Engineer: The target is a bacterial carboxypeptidase regulatory-like domain-containing protein.

Target sequence: MLVMLVAVPVLSRAESPERAPPGVFIGTVIGVKSGEPVPDVAVIATSPSFSGERGAVTDEQGRYRLPMLPAGTYTLRFEHPDFNTYSRSDILLRANRTVRVKVELLELPPPPPPPDPAIVKQTRK

Starting nanobody, numbered sequentially along the chain: QLQLVESGGGLVQAGGSMRLSCAASGSISIFVVGWHRQAPGKQRELVAAIDDGSTDYDDSVKGRFTISRDNTKNTVYLQMNSLKVEDTAVYYCARSLTGNLGLAYWGQGTQVTVSS

Here is the predicted structure of the unmutated complex.
Amino acid sequence: MLVMLVAVPVLSRAESPERAPPGVFIGTVIGVKSGEPVPDVAVIATSPSFSGERGAVTDEQGRYRLPMLPAGTYTLRFEHPDFNTYSRSDILLRANRTVRVKVELLELPPPPPPPDPAIVKQTRK
Amino acid sequence: QLQLVESGGGLVQAGGSMRLSCAASGSISIFVVGWHRQAPGKQRELVAAIDDGSTDYDDSVKGRFTISRDNTKNTVYLQMNSLKVEDTAVYYCARSLTGNLGLAYWGQGTQVTVSS
């Protein structure tokens, strides 16, 4: 007596789709007291979903763009020497989504006088 | 607020060596970090700068000074060899994203004195 077990595999289906396009942060930065756009703000993104940091700088209208980010939970840090550093954590960025983060930075008191009239000069870039 | 703290300065004889450290309270990995110095009666001048794999030096220190960094410790170093009396100055660390100008964060400085 022979028992034949025949398993007919279902044909393979859709291939493993590659990942959705990366996410993007955009936004603007204004000063709390002035209400004006803040240029030259360093916008720094970190997330457990990748190592290292990604950075952008605000333009003359206080706008920034951080493109090509993997999906994950983010902290954005906003740095400028004339303003209090600000961080916003726990920002969920999904694949193929653009998230807008508008920030107001609090102005610091006038900084200490710059060192001497010597000009800080770093070559390249 | 980012803080930069220089250390390692002191008194050294001409021809000697010294290593300065600049410890940052936050990341330095995407920034330009520079060492600057100001001798008595002189203007502050750039000594050396480092970013992601590129270094630059003032002509007066080339071949004697080496800038380096350790991103895991958020620290930048200045190894100073063959020290001269003319190297006597307060040494300052600066960090900026764009590499220039009034957008830098500055440390308070460390004194280096080279005696003959």

Analyst: All structures and binding effects here are computed estimates, and none has been tested by experiment.

Engineer: What do S27P in the binder's CDR1 and L103I in its CDR3 do?

Analyst: Predicted binding is improved, and this mutant becomes the parent. Proline gives up serine's hydrogen bond to target E53 but still rests against it. Isoleucine keeps leucine's contact with target D40 and trades H80 for P81. The binder shifts, bringing its Y105 against target E79. Neither mutation can be credited alone.

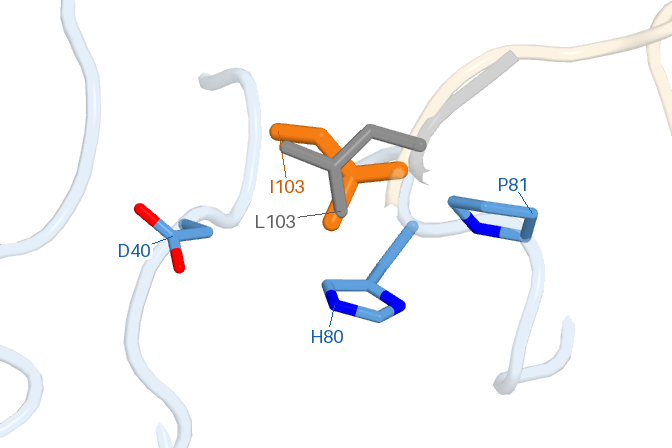
L103I near target D40, H80 and P81, with the old side chain gray, the new one orange and target residues blue. Dashes in these pictures mark polar contacts in a single prediction; the text goes by what most predictions agree on, which may be fewer bonds.

Engineer: How about Y105L in CDR3?

Analyst: Computed binding goes down sharply. The parent's tyrosine lies against target E79, H80 and P81 and hydrogen-bonds to the H80 backbone. The mutant has no reliably modeled pose, perhaps because leucine lacks both the broad ring and the hydroxyl.

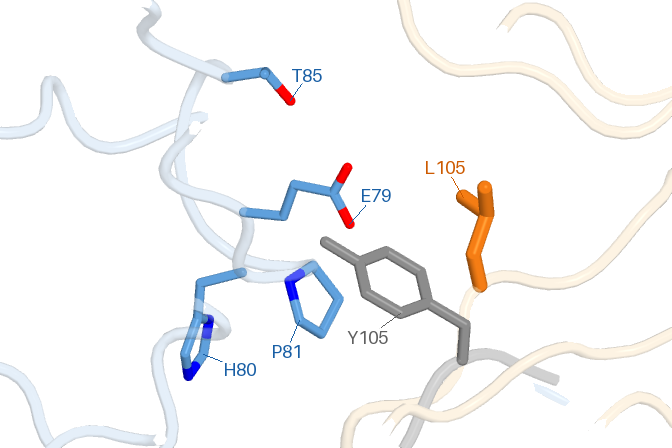
Y105L beside target E79, H80, P81 and T85.

Engineer: And F31Y in CDR1 with R95K in CDR3?

Analyst: The pair comes out far behind in the prediction. In the parent, F31 contacts target I44 and R95 forms a salt bridge with target E79, whereas the mutant's placement is uncertain. A hydroxyl may suit the hydrophobic contact poorly, or lysine may lack arginine's reach and geometry.

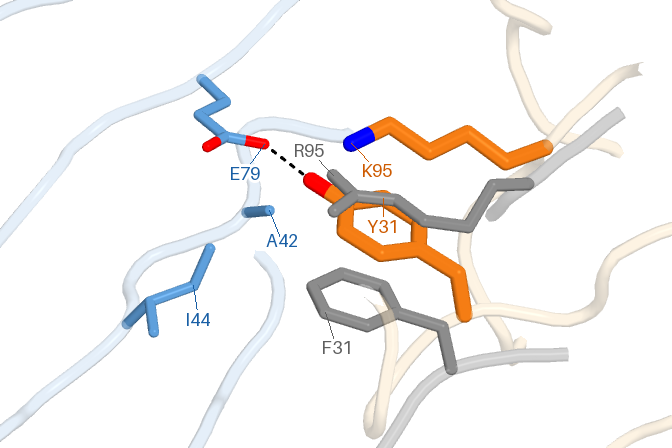
F31Y and R95K with target A42, I44 and E79.

Engineer: What happens with F31I alone?

Analyst: It is predicted to bind much worse, with no dependable pose. Isoleucine is still hydrophobic, so the contact with target I44 probably depends on phenylalanine's size or flat shape as well.

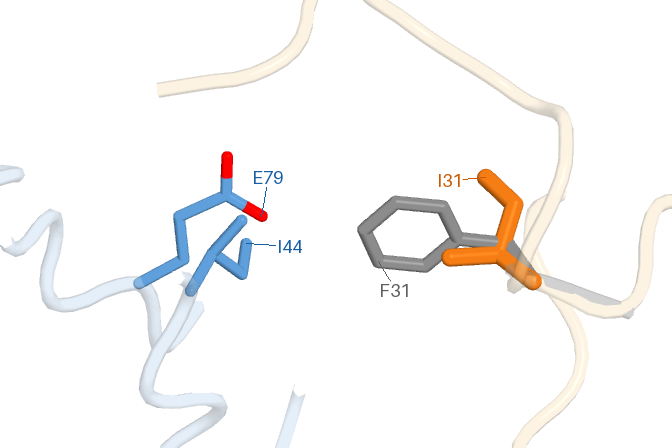
F31I laid onto the parent's pose, near target I44 and E79.

Engineer: What about R95G?

Analyst: That mutant is far inferior by the score. Glycine has no side chain to pair with target E79, and the binder finds no convincing position, which suggests the salt bridge is an anchor.

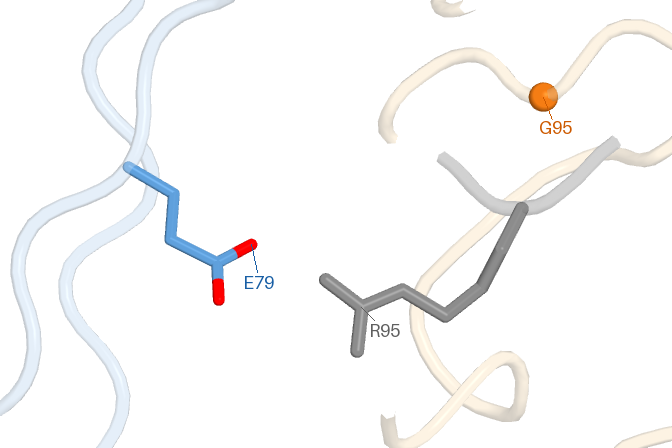
R95G opposite target E79.

Engineer: How do T98S and Y105H, both in CDR3, fare together?

Analyst: Predicted binding is reduced. Threonine only grazes target V57, and serine has no consistent contact. Histidine keeps target P81 but loses tyrosine's contacts with E79 and H80, including the backbone hydrogen bond. The smaller ring is a plausible cause, though the mutations are not separated.

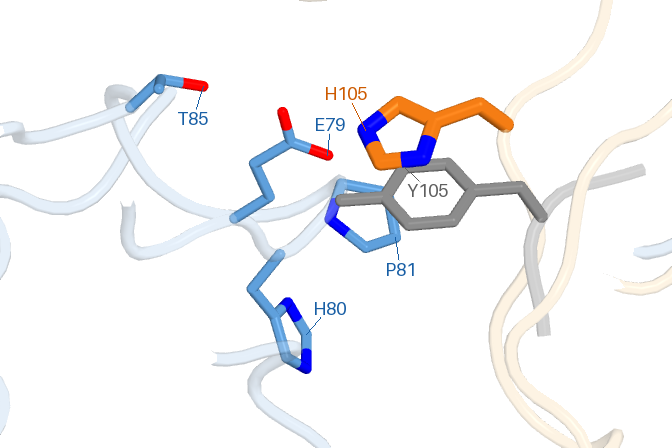
Y105H with target E79, H80, P81 and T85.

Engineer: What does S29H do in CDR1?

Analyst: It sends computed binding steeply down. The parent's serine hydrogen-bonds to target E53, and with histidine no trustworthy pose emerges. The ring may be too bulky for a spot where a small hydroxyl fits.

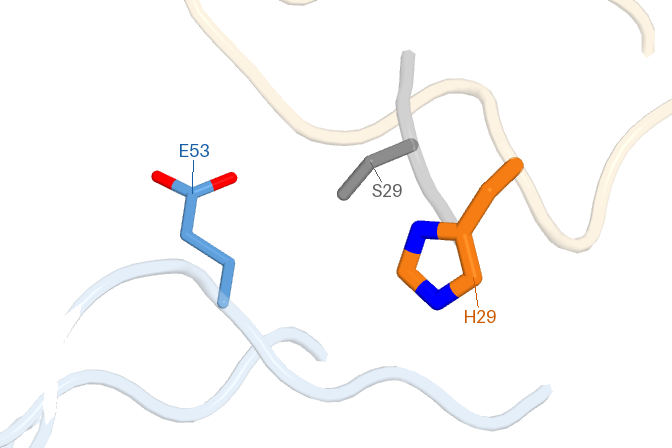
S29H next to target E53.

Engineer: And A104L with Y105D, in CDR3?

Analyst: This mutant is predicted to bind far worse and cannot be placed reliably. Alanine only brushes target P81, while tyrosine covers target E79, H80 and P81. Aspartate removes that ring and may be repelled by E79, although the larger leucine could also contribute.

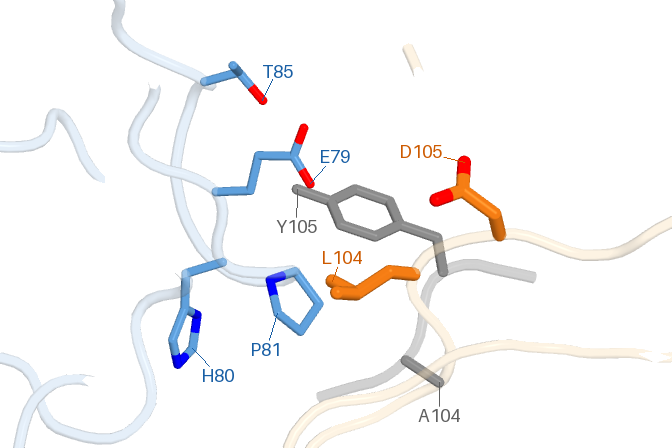
Y105D and A104L near target E79, H80, P81 and T85.

Engineer: What if the reversion P27S is combined with A104P?

Analyst: It comes out behind in the prediction. Serine regains its hydrogen bond to target E53, the new proline skims target P81 as alanine does, and the binder moves. These contacts do not explain the loss; either mutation might alter the shape of its loop.

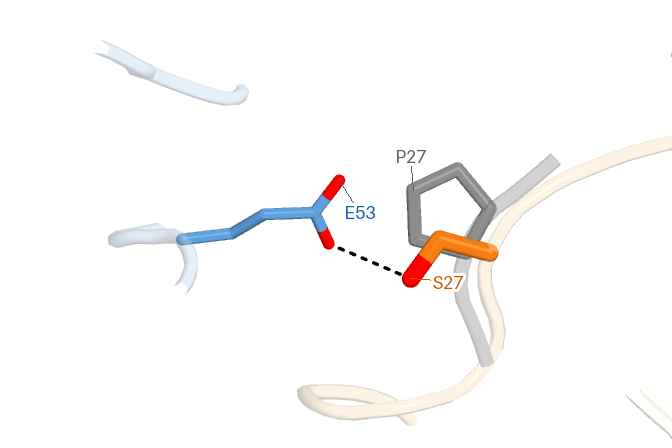
P27S beside target E53.

Engineer: How does D51S in CDR2 compare?

Analyst: It is superior by the score, so the new parent carries S27P, L103I and D51S. Neither aspartate nor serine touches the target consistently, so direct contacts offer no explanation. The pose changes, and removing a negative charge might ease the approach to a site bearing several acidic residues.

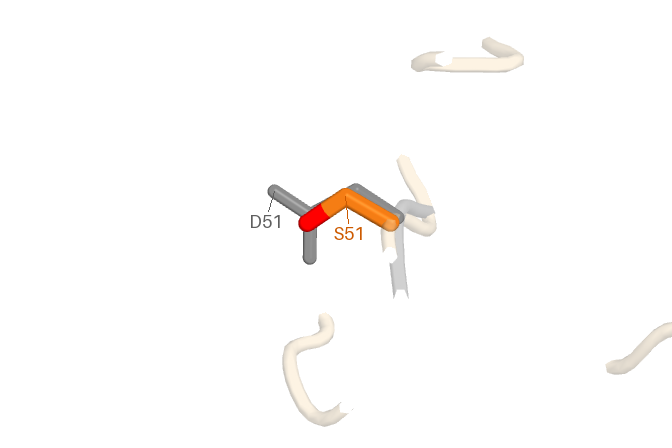
D51S, with no target residue close enough to be drawn.

Engineer: On that parent, what about F31Y with A104K?

Analyst: Predicted binding is greatly reduced, and the pose is uncertain. The mutations alter phenylalanine's contact with target I44 and put a long, charged side chain where alanine lightly meets target P81. Both mutants containing F31Y fare badly, which casts suspicion on the hydroxyl, but neither isolates it.

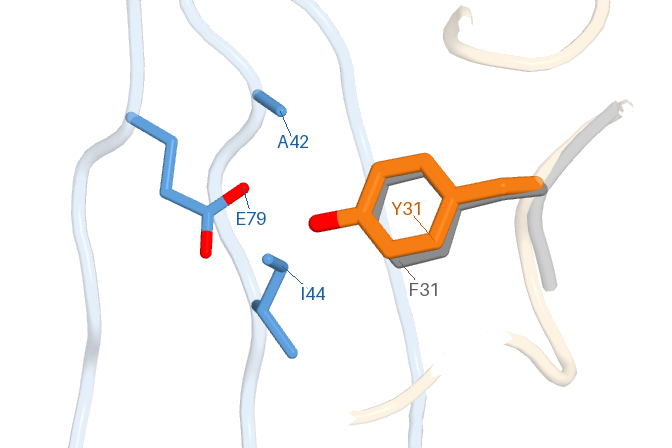
F31Y laid onto the parent's pose, with target A42, I44 and E79.

Engineer: And P27K in CDR1?

Analyst: It falls far behind in the prediction. Proline sits against target E53, and although lysine could in principle pair with that glutamate, no credible pose results. Compactness or rigidity may matter more here than complementary charge.

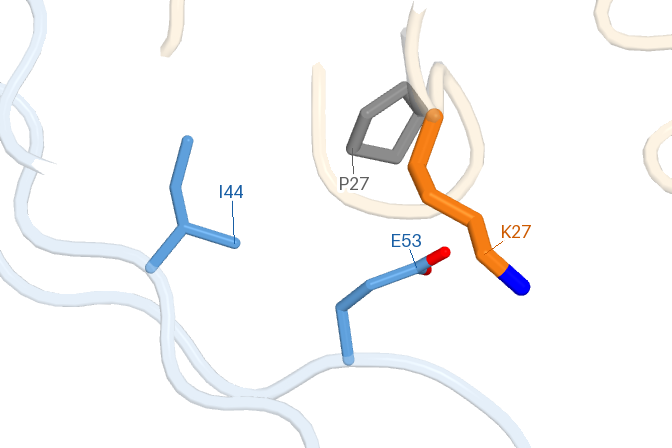
P27K laid onto the parent's pose, near target I44 and E53.

Engineer: What comes of T98I in CDR3?

Analyst: Computed binding goes up substantially, and T98I joins the parent. Threonine by now rests against target V57, yet isoleucine has no consistent target contact. Instead the binder resettles: its P27 gains target I44, its F31 gains target A42, its L97 moves from target A42 to D40, and its I30 leaves target E53. The benefit therefore seems indirect, perhaps through a reshaped CDR3 that seats other side chains better.

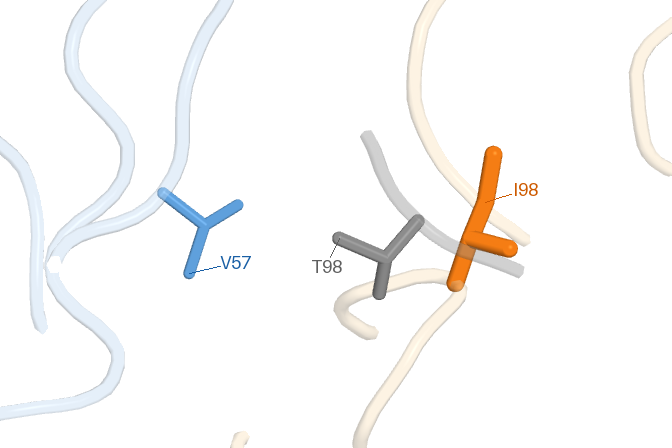
T98I with target V57.

Engineer: How does R95Y fare?

Analyst: It is predicted to bind much worse, with no reliable placement. Neutral tyrosine cannot reproduce the salt bridge to target E79. Taken with R95G, this suggests that bulk is no substitute for arginine's charged group.

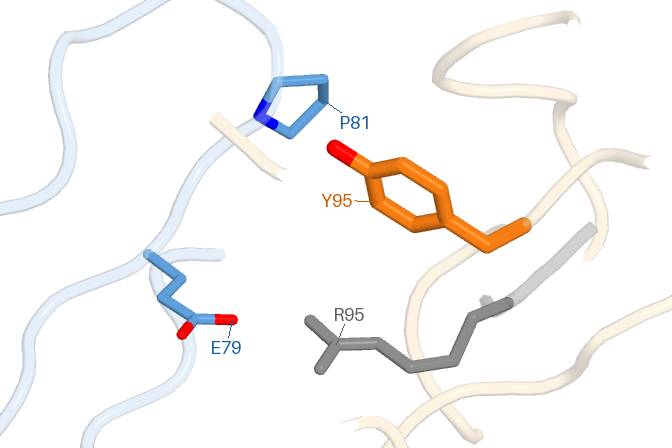
R95Y near target E79 and P81.

Engineer: What about L97R in CDR3?

Analyst: It is markedly inferior by the score. Leucine lies against target D40 and V57, whereas arginine only grazes target D40 and P81. The binder shifts, and its I98 picks up target A42 and V57. However, binder F31 loses target A42, and hydrogen bonds vanish from binder Q1 to the target F83 backbone and from binder N100 to target D40. Nonpolar packing appears to suit this position better than a positive charge, despite the nearby aspartate.

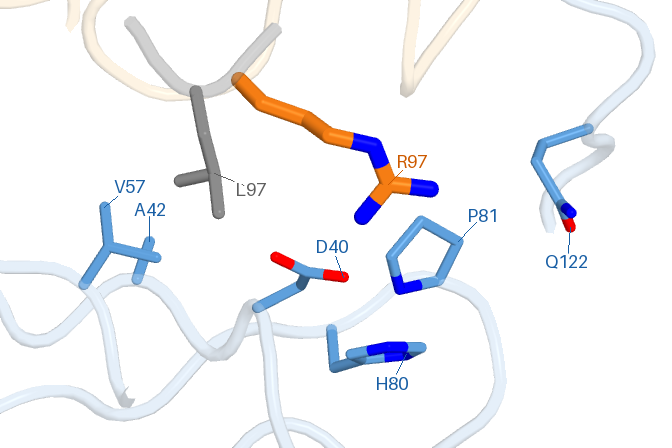
L97R among target D40, A42, V57, H80, P81 and Q122.

Engineer: Which design is best overall?

Analyst: The one carrying S27P, D51S, T98I and L103I, which has a confidently modeled interface and is predicted to bind far better than the starting nanobody.

Its sequence is: QLQLVESGGGLVQAGGSMRLSCAASGPISIFVVGWHRQAPGKQRELVAAISDGSTDYDDSVKGRFTISRDNTKNTVYLQMNSLKVEDTAVYYCARSLIGNLGIAYWGQGTQVTVSS

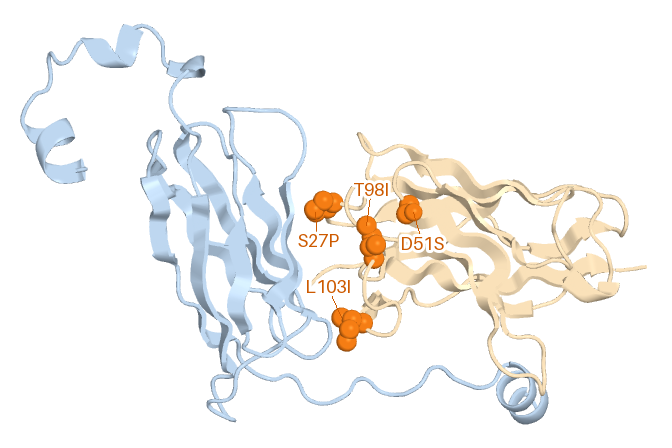
The whole final complex, with the target pale blue, the binder pale orange and side chains that differ from the start as orange spheres.

Engineer: So what does this target want from a binder?

Analyst: In CDR3, the predictions favor arginine at 95 to pair with target E79, leucine at 97 against target D40 and V57, and tyrosine at 105 to cover target E79 through P81 and bond to the H80 backbone. Binder I103 adds packing against target D40, H80 and P81, while binder N100 and framework Q1 supply hydrogen bonds, though none of these three is varied alone.

In CDR1, they favor phenylalanine at 31 over target A42 and I44, with binder I30 alongside, a compact proline at 27, and a small hydrogen-bonding serine at 29 facing target E53. Serine at binder position 51 and isoleucine at 98 improve predicted binding without consistent contacts of their own.

They disfavor replacing the binder's aromatic rings at 31 and 105, giving up its arginine at 95, placing histidine at 29, or putting long positive side chains at 27 or 97 merely because an acidic target residue is nearby.